User: How does a small helical binder grip a surface where acidic side chains lie among aromatic and other greasy ones? That is the problem posed by this site on a DUF2442 domain-containing protein from Chromatiaceae.

Target sequence: MDWDVKEAHVLEHGCIYVKFADGLEGKVRFQPTAYRGVFAKLRDPAEFNKLMVNGYFVTWPGELDLAPDAMHEQIEQSGEWIIH

Starting minibinder: GEENYSPEQKELIERKKELLFEFKRLRYEVRKNPKDIEALKKFIKTAKELIEVVEKLIKLGVIKSYEEFVEKHQEPEPPSPMDEFMEILKELQ

Predicted starting complex, target first:
């Protein structure tokens, strides 16, 4: 199982597409409750659009990262990871 | 802001960023390959180096505390790499 993230991009505010090294692909979706703590700034679409991929995991400026293993597990089970 | 830091502080901040990236990458590698002893050794070594740099940044007033550092870099799903950072820190103290 190879959950390195090879591609990711914003589909709309709060929703991203991801594709892993093993070919699995799916979506990550932020619920309104997910925008708390250091992730609160992503409530602003302009900040959310600054999504990047570093070859291993998705990240936003300020080292705001998503765990690729958790993402892979959720997408494998249900097609998307819904972050609360 | 970052523009007000000394050259020494800026160098430590950049090293912290590099070590944090490597710490997270190695944590995921260890989880992917739990029998890989060399990856585990690199992970522990990188964790110790990151702790040392964060300690220096705390002493210089750039970072408020280890707790602030962990909270600032938490990920949405536990256990995040930062939960592991705190466990290693506790073992070293």
């Amino acid at each position: 199982m190879d959950w390195d993230v090879k591609e990711a991009h914003v589909l709309e505010h709060g929703c991203i597409y991801v594709k892993f090294a093993d070919g699995l692909e799916g979506k990550v979706r932020f619920q309104p409750t997910a925008y708390r703590g250091v992730f609160a700034k992503l409530r602003d679409p302009a900040e959310f659009n600054k999504l990047m991929v570093n070859g291993y995991f998705v990240t936003w400026p300020g080292e705001l990262d998503l765990a690729p293993d958790a993402m892979h597990e959720q997408i494998e089970q249900s097609g998307e990871w819904i972050i609360h | 802001g970052e523009e007000n830091y000394s050259p020494e502080q800026k160098e430590l901040i950049e090293r912290k960023k590099e070590l944090l990236f490597e710490f997270k990458r190695l944590r995921y590698e260890v989880r992917k390959n739990p029998k890989d002893i060399e990856a585990l050794k690199k992970f522990i070594k990188t964790a110790k180096e990151l702790i040392e740099v964060v300690e220096k940044l705390i002493k210089l007033g750039v970072i408020k505390s280890y707790e602030e550092f962990v909270e600032k870099h938490q990920e949405p799903e536990p256990p995040s790499p930062m939960d592991e950072f705190m466990e290693i820190l506790k073992e070293l103290q």

Expert: It has to accommodate the charges while covering the nonpolar patches. The binder's first helix lays F21 and Y28 against target F57 and its neighbors, while K16, K24, R31 and K32 pair with target carboxylates. A loop after the third helix reaches target F39, L66 and I83. All structures and outcomes here are computed, and none has been tested experimentally. Each round is compared with the reference, the best design so far.

User: Round 1 is L40E/E75Q. Binder L40, in the second helix, has no steady target contact. Loop residue E75 lies against target A67 and the like-charged D65. Is the variant predicted to bind less or more avidly?

Expert: More avidly, and it becomes the reference. Q75 keeps the A67 contact and E40 has no steady partner, while binder H73 loses its hydrogen bond to target E63. Removing a negative charge beside D65 probably helps, though the two mutations are not tested separately.

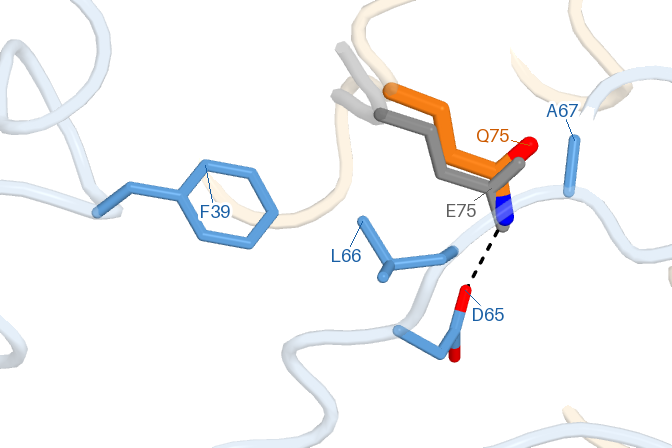
E75Q near target F39, D65, L66 and A67, with the old side chain gray, the new one orange and target residues blue. Each close-up shows one of several predicted models, with close polar atoms joined by dashes; some don't hold up in repeat predictions, and the text doesn't count them.

User: Next is E29Y, in the first helix, where the glutamate touches target M1. Does predicted binding drop?

Expert: Yes, it drops, so the reference stays. Y29 still touches M1, but binder K32 no longer does. The ring may disturb its neighbor without adding a partner of its own.

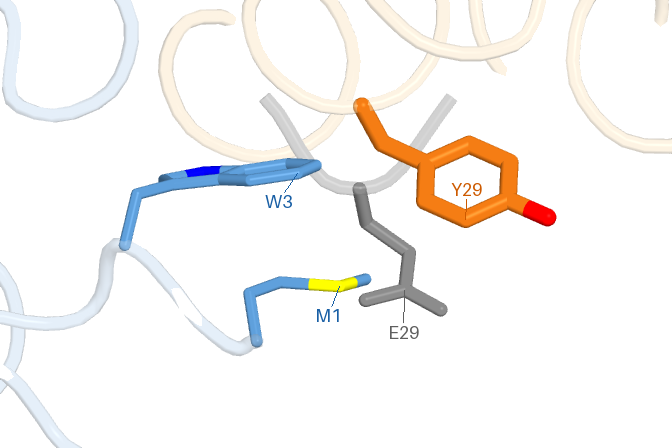
E29Y beside target M1 and W3.

User: Take E29Y/P76Y. Besides E29's contact with target M1, this alters the loop proline nestled against target F39, L66 and I83. Is the pair modelled as harmful or helpful?

Expert: Very harmful, and it is discarded. The variant cannot be placed reliably on the target. Since E29Y alone costs less, P76Y likely adds damage, perhaps by removing the proline's shape and rigidity.

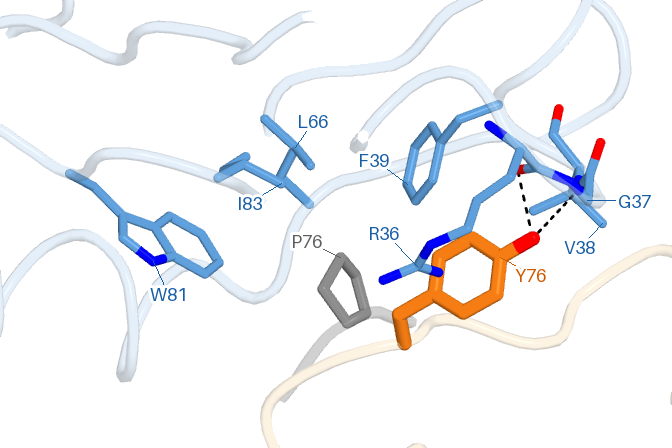
P76Y amid target V38, F39, L66, W81 and I83.

User: Binder Y28, in the first helix, rests on target F57, A67, P68 and D69. Would Y28W be expected to mature affinity?

Expert: No, predicted affinity erodes sharply, and Y28 stays. Tryptophan touches the same residues, so the contacts alone don't explain the loss. Its larger ring may simply fit less comfortably.

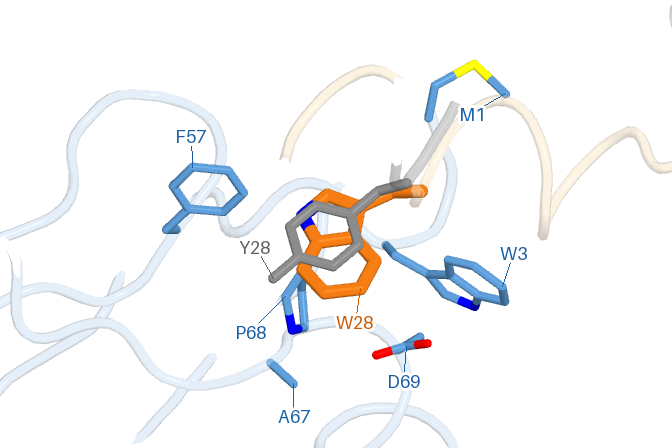
Y28W near target W3, F57, A67, P68 and D69.

User: K32, late in the first helix, lies along target M1, D2 and W3 and forms a salt bridge with D2. Does K32I bind less or more avidly in the model?

Expert: Much less avidly, so it is set aside. Isoleucine keeps M1 and W3 but loses D2. Nonpolar contact apparently cannot make up for the charge pair.

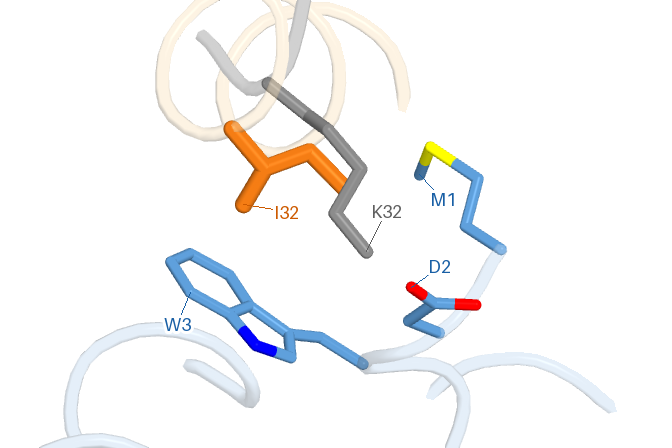
K32I beside target M1, D2 and W3.

User: Judge Q75I, replacing the loop glutamine that touches target A67. Does computed binding fall?

Expert: Yes, steeply, and Q75 is kept. No trustworthy bound arrangement emerges. Both glutamate and glutamine allow docking here, which suggests that this spot beside target D65 suits a flexible, polar side chain better than a branched, greasy one.

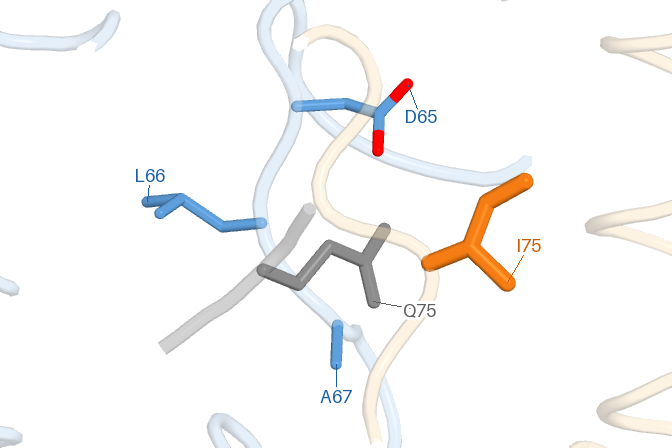
Q75I laid onto the reference's pose, near target D65, L66 and A67.

User: Now Y28F/K32M. The tyrosine covers target F57, A67, P68 and D69, and the lysine meets target M1, D2 and W3. Is this predicted to harm or help the complex?

Expert: To harm it, so neither is retained. F28 keeps P68 and D69 but trades F57 and A67 for target W3, F20 and H72. M32 touches only W3. Binder E29 gains contact with W3, and binder R31 with D69. Losing the salt bridge to D2 is a plausible cost, but the blame cannot be divided.

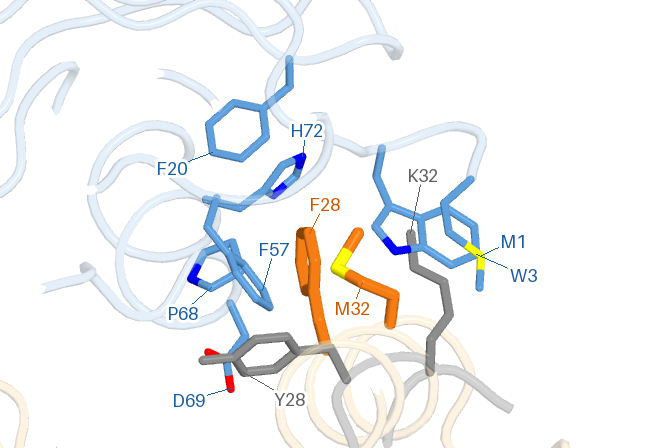
Y28F/K32M among target M1, W3, F20, F57, P68, D69 and H72.

User: Binder Q74, in the loop, only grazes target V38 and F39. Is Q74L expected to be affinity-maturing?

Expert: No, modelled affinity falls a long way, and the reference stands. The binding mode becomes uncertain. Such faint contacts don't account for that, although an effect on the loop's conformation is possible.

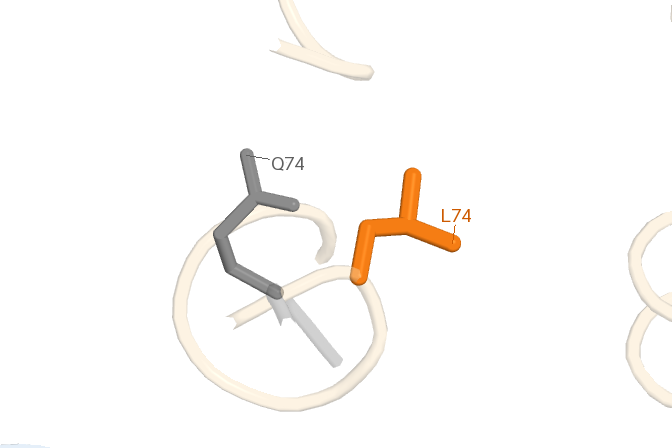
Q74L, with no target residue close enough to be drawn.

User: P76V changes the proline seated against target F39, L66 and I83. Less or more avid, by prediction?

Expert: Far less avid, so proline remains. This variant also lacks a dependable docked structure. Valine is hydrophobic and close to proline in size, so with both it and tyrosine faring badly, the ring's restraint on the backbone is probably what matters.

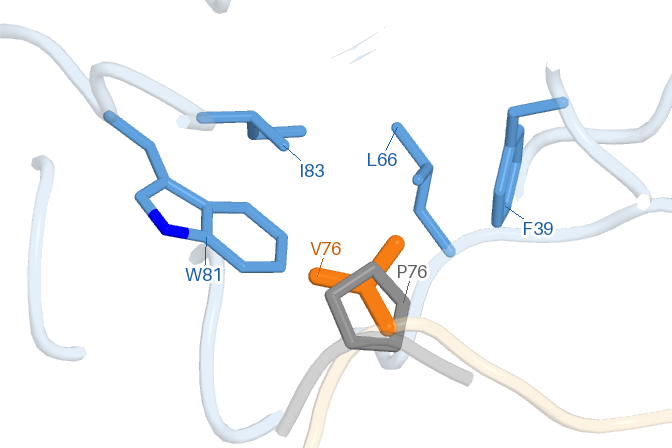
P76V facing target F39, L66, W81 and I83.

User: Consider Y28H, again at the tyrosine lying over target F57, A67, P68 and D69. Does binding decline in the prediction?

Expert: Yes, greatly, and it is not adopted. The model finds no convincing placement. A smaller, more polar ring may give up tyrosine's coverage without reaching a hydrogen-bonding partner.

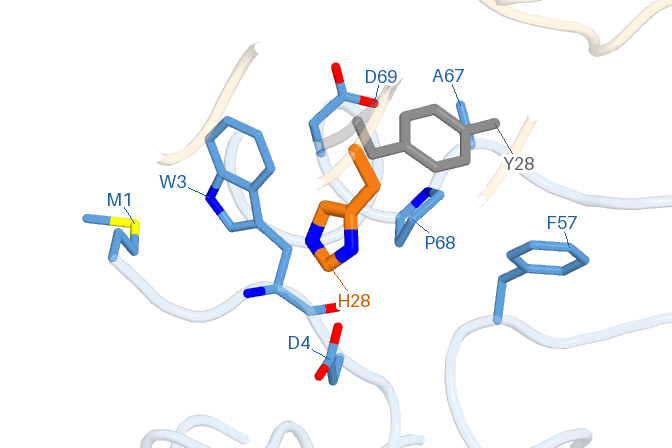
Y28H near target W3, F57, A67, P68 and D69.

User: H73, in the binder's third helix, leans on target E63. Is H73K computed to be harmful or helpful?

Expert: Neither; it is roughly neutral, and the reference keeps H73. Lysine forms a salt bridge with E63 and a hydrogen bond to the backbone of target G62. Elsewhere, binder R31 gains target W3 while binder K32 loses target M1. The new polar bonds may barely repay the cost of shedding water and fixing a flexible side chain.

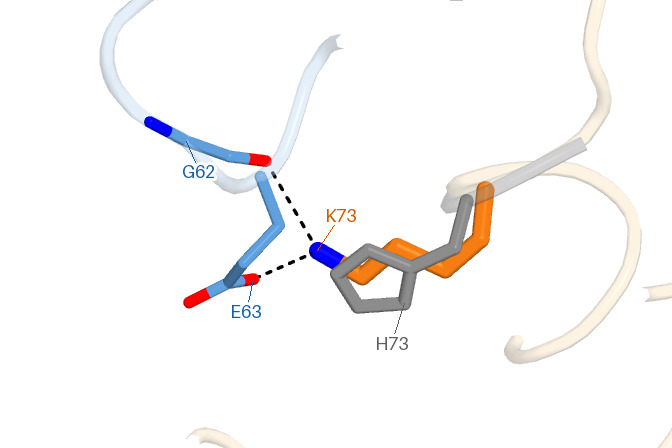
H73K beside target G62 and E63.

User: K32F replaces the lysine that touches target M1 and W3 and pairs with D2. Would predicted affinity mature?

Expert: No, it erodes severely, so K32 stays. No reliable complex is obtained. As with isoleucine and methionine, the positive charge is gone, and an aromatic neighbor for W3 seems to be no substitute.

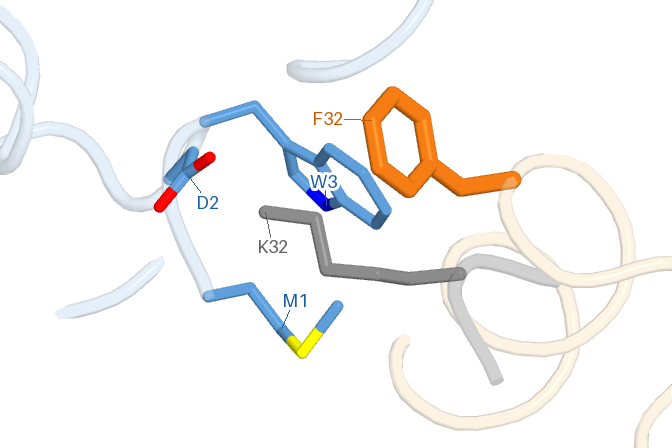
K32F near target M1, D2 and W3.

User: Y28Q puts an amide where the tyrosine meets target F57, A67, P68 and D69. Is binding modelled as less or more avid?

Expert: More avid, making this the new reference. Q28 gives up F57 and A67, stays against P68 and D69, and hydrogen-bonds to target W3 and D69. Binder K32 loses target M1, and binder E29 now lies near the like-charged target D4. The flexible amide probably reaches polar partners in a geometry that the rigid rings, histidine included, cannot match.

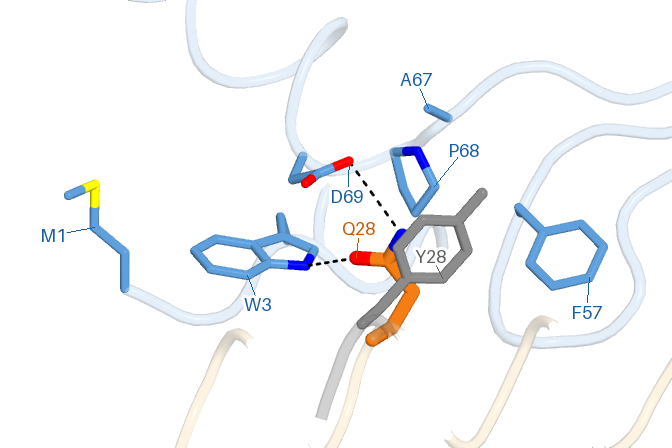
Y28Q among target W3, F57, A67, P68 and D69.

User: K24, in the first helix, lies against target F57 and D65, forms a salt bridge with D65 and hydrogen-bonds to the backbone of target E63. Does K24Y lower predicted binding?

Expert: Yes, drastically, and the lysine is retained. The variant has no credible position on the target. Lysine offers a hydrocarbon stem to F57 and a charged tip to the oxygens nearby, a combination tyrosine presumably cannot reproduce.

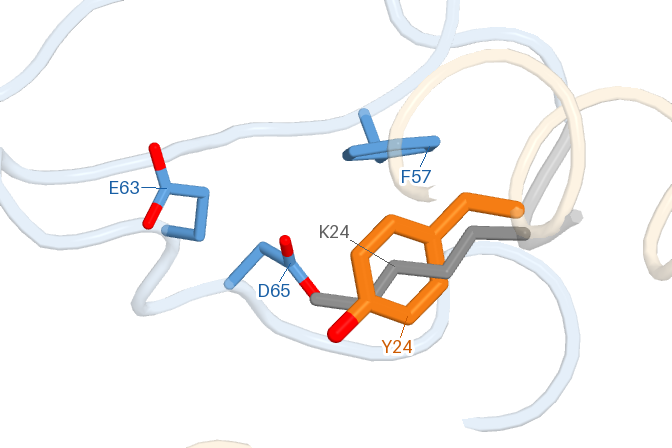
K24Y laid onto the reference's pose, near target F57, E63 and D65.

User: Then R31D/K32Y, both in the first helix. R31 pairs with target D69, while K32 pairs with target D2 and D4 and touches W3. Harmful or helpful, according to the model?

Expert: Strongly harmful, and the reference is unchanged. Docking is again too uncertain to describe. The pair removes positive charge and adds a carboxylate facing an acidic patch, which likely turns attraction into repulsion. Neither mutation's share is isolated.

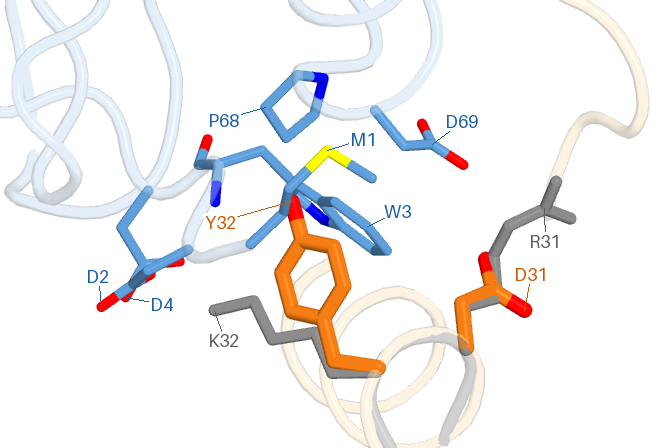
R31D/K32Y laid onto the reference's pose, near target D2, W3, D4 and D69.

User: L20, in the first helix, touches target E63. Would L20V count as affinity-maturing in the prediction?

Expert: Yes, predicted affinity improves, and it becomes the reference. V20 still touches E63, so the contacts offer no clear explanation. A shorter side chain may leave more room for that glutamate and its polar partners.

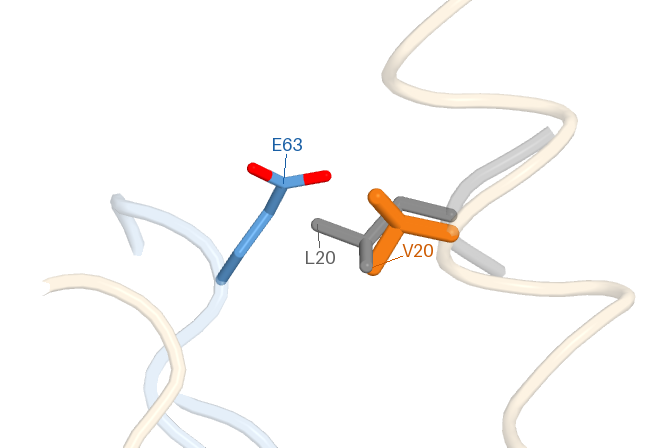
L20V beside target E63.

User: Which design comes out best overall, and what does this target want?

Expert: The best carries L20V/Y28Q/L40E/E75Q. It has a confidently modelled interface and is predicted to bind far better than the start.

Final sequence: GEENYSPEQKELIERKKELVFEFKRLRQEVRKNPKDIEAEKKFIKTAKELIEVVEKLIKLGVIKSYEEFVEKHQQPEPPSPMDEFMEILKELQ

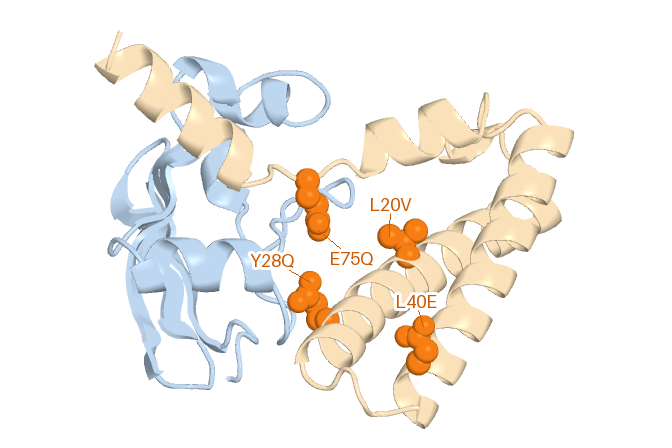
The whole final complex, with the target pale blue, the binder pale orange and the side chains that differ from the start as orange spheres.

The predictions favor a first helix that answers the target's acids with long, positive side chains: K16 for target E63, K24 for D65, R31 for D69, and K32 for D2 and D4. Replacements at 24 and 32 fare poorly; position 31 is changed only in a pair, and 16 is untested. Binder F21, also untested, covers target N54, Y56 and F57, with binder R25 against Y56.

At binder position 28 they favor glutamine, hydrogen-bonding to target W3 and D69, over every ring tried. Near target E63, valine is preferred to leucine at binder position 20, and histidine or lysine serves at 73.

The binder's loop does best with a neutral, polar Q75, which ends up hydrogen-bonded to target D65, and with P76 against target F39, L66, W81 and I83. Binder P78 adds contact with target A70 and Q74.

The predictions argue against replacing P76, making binder positions 74 or 75 greasy, putting tyrosine at 29, or trading salt bridges for hydrophobic bulk. Even beside this target's aromatic residues, they favor well-placed charges and amides over added rings.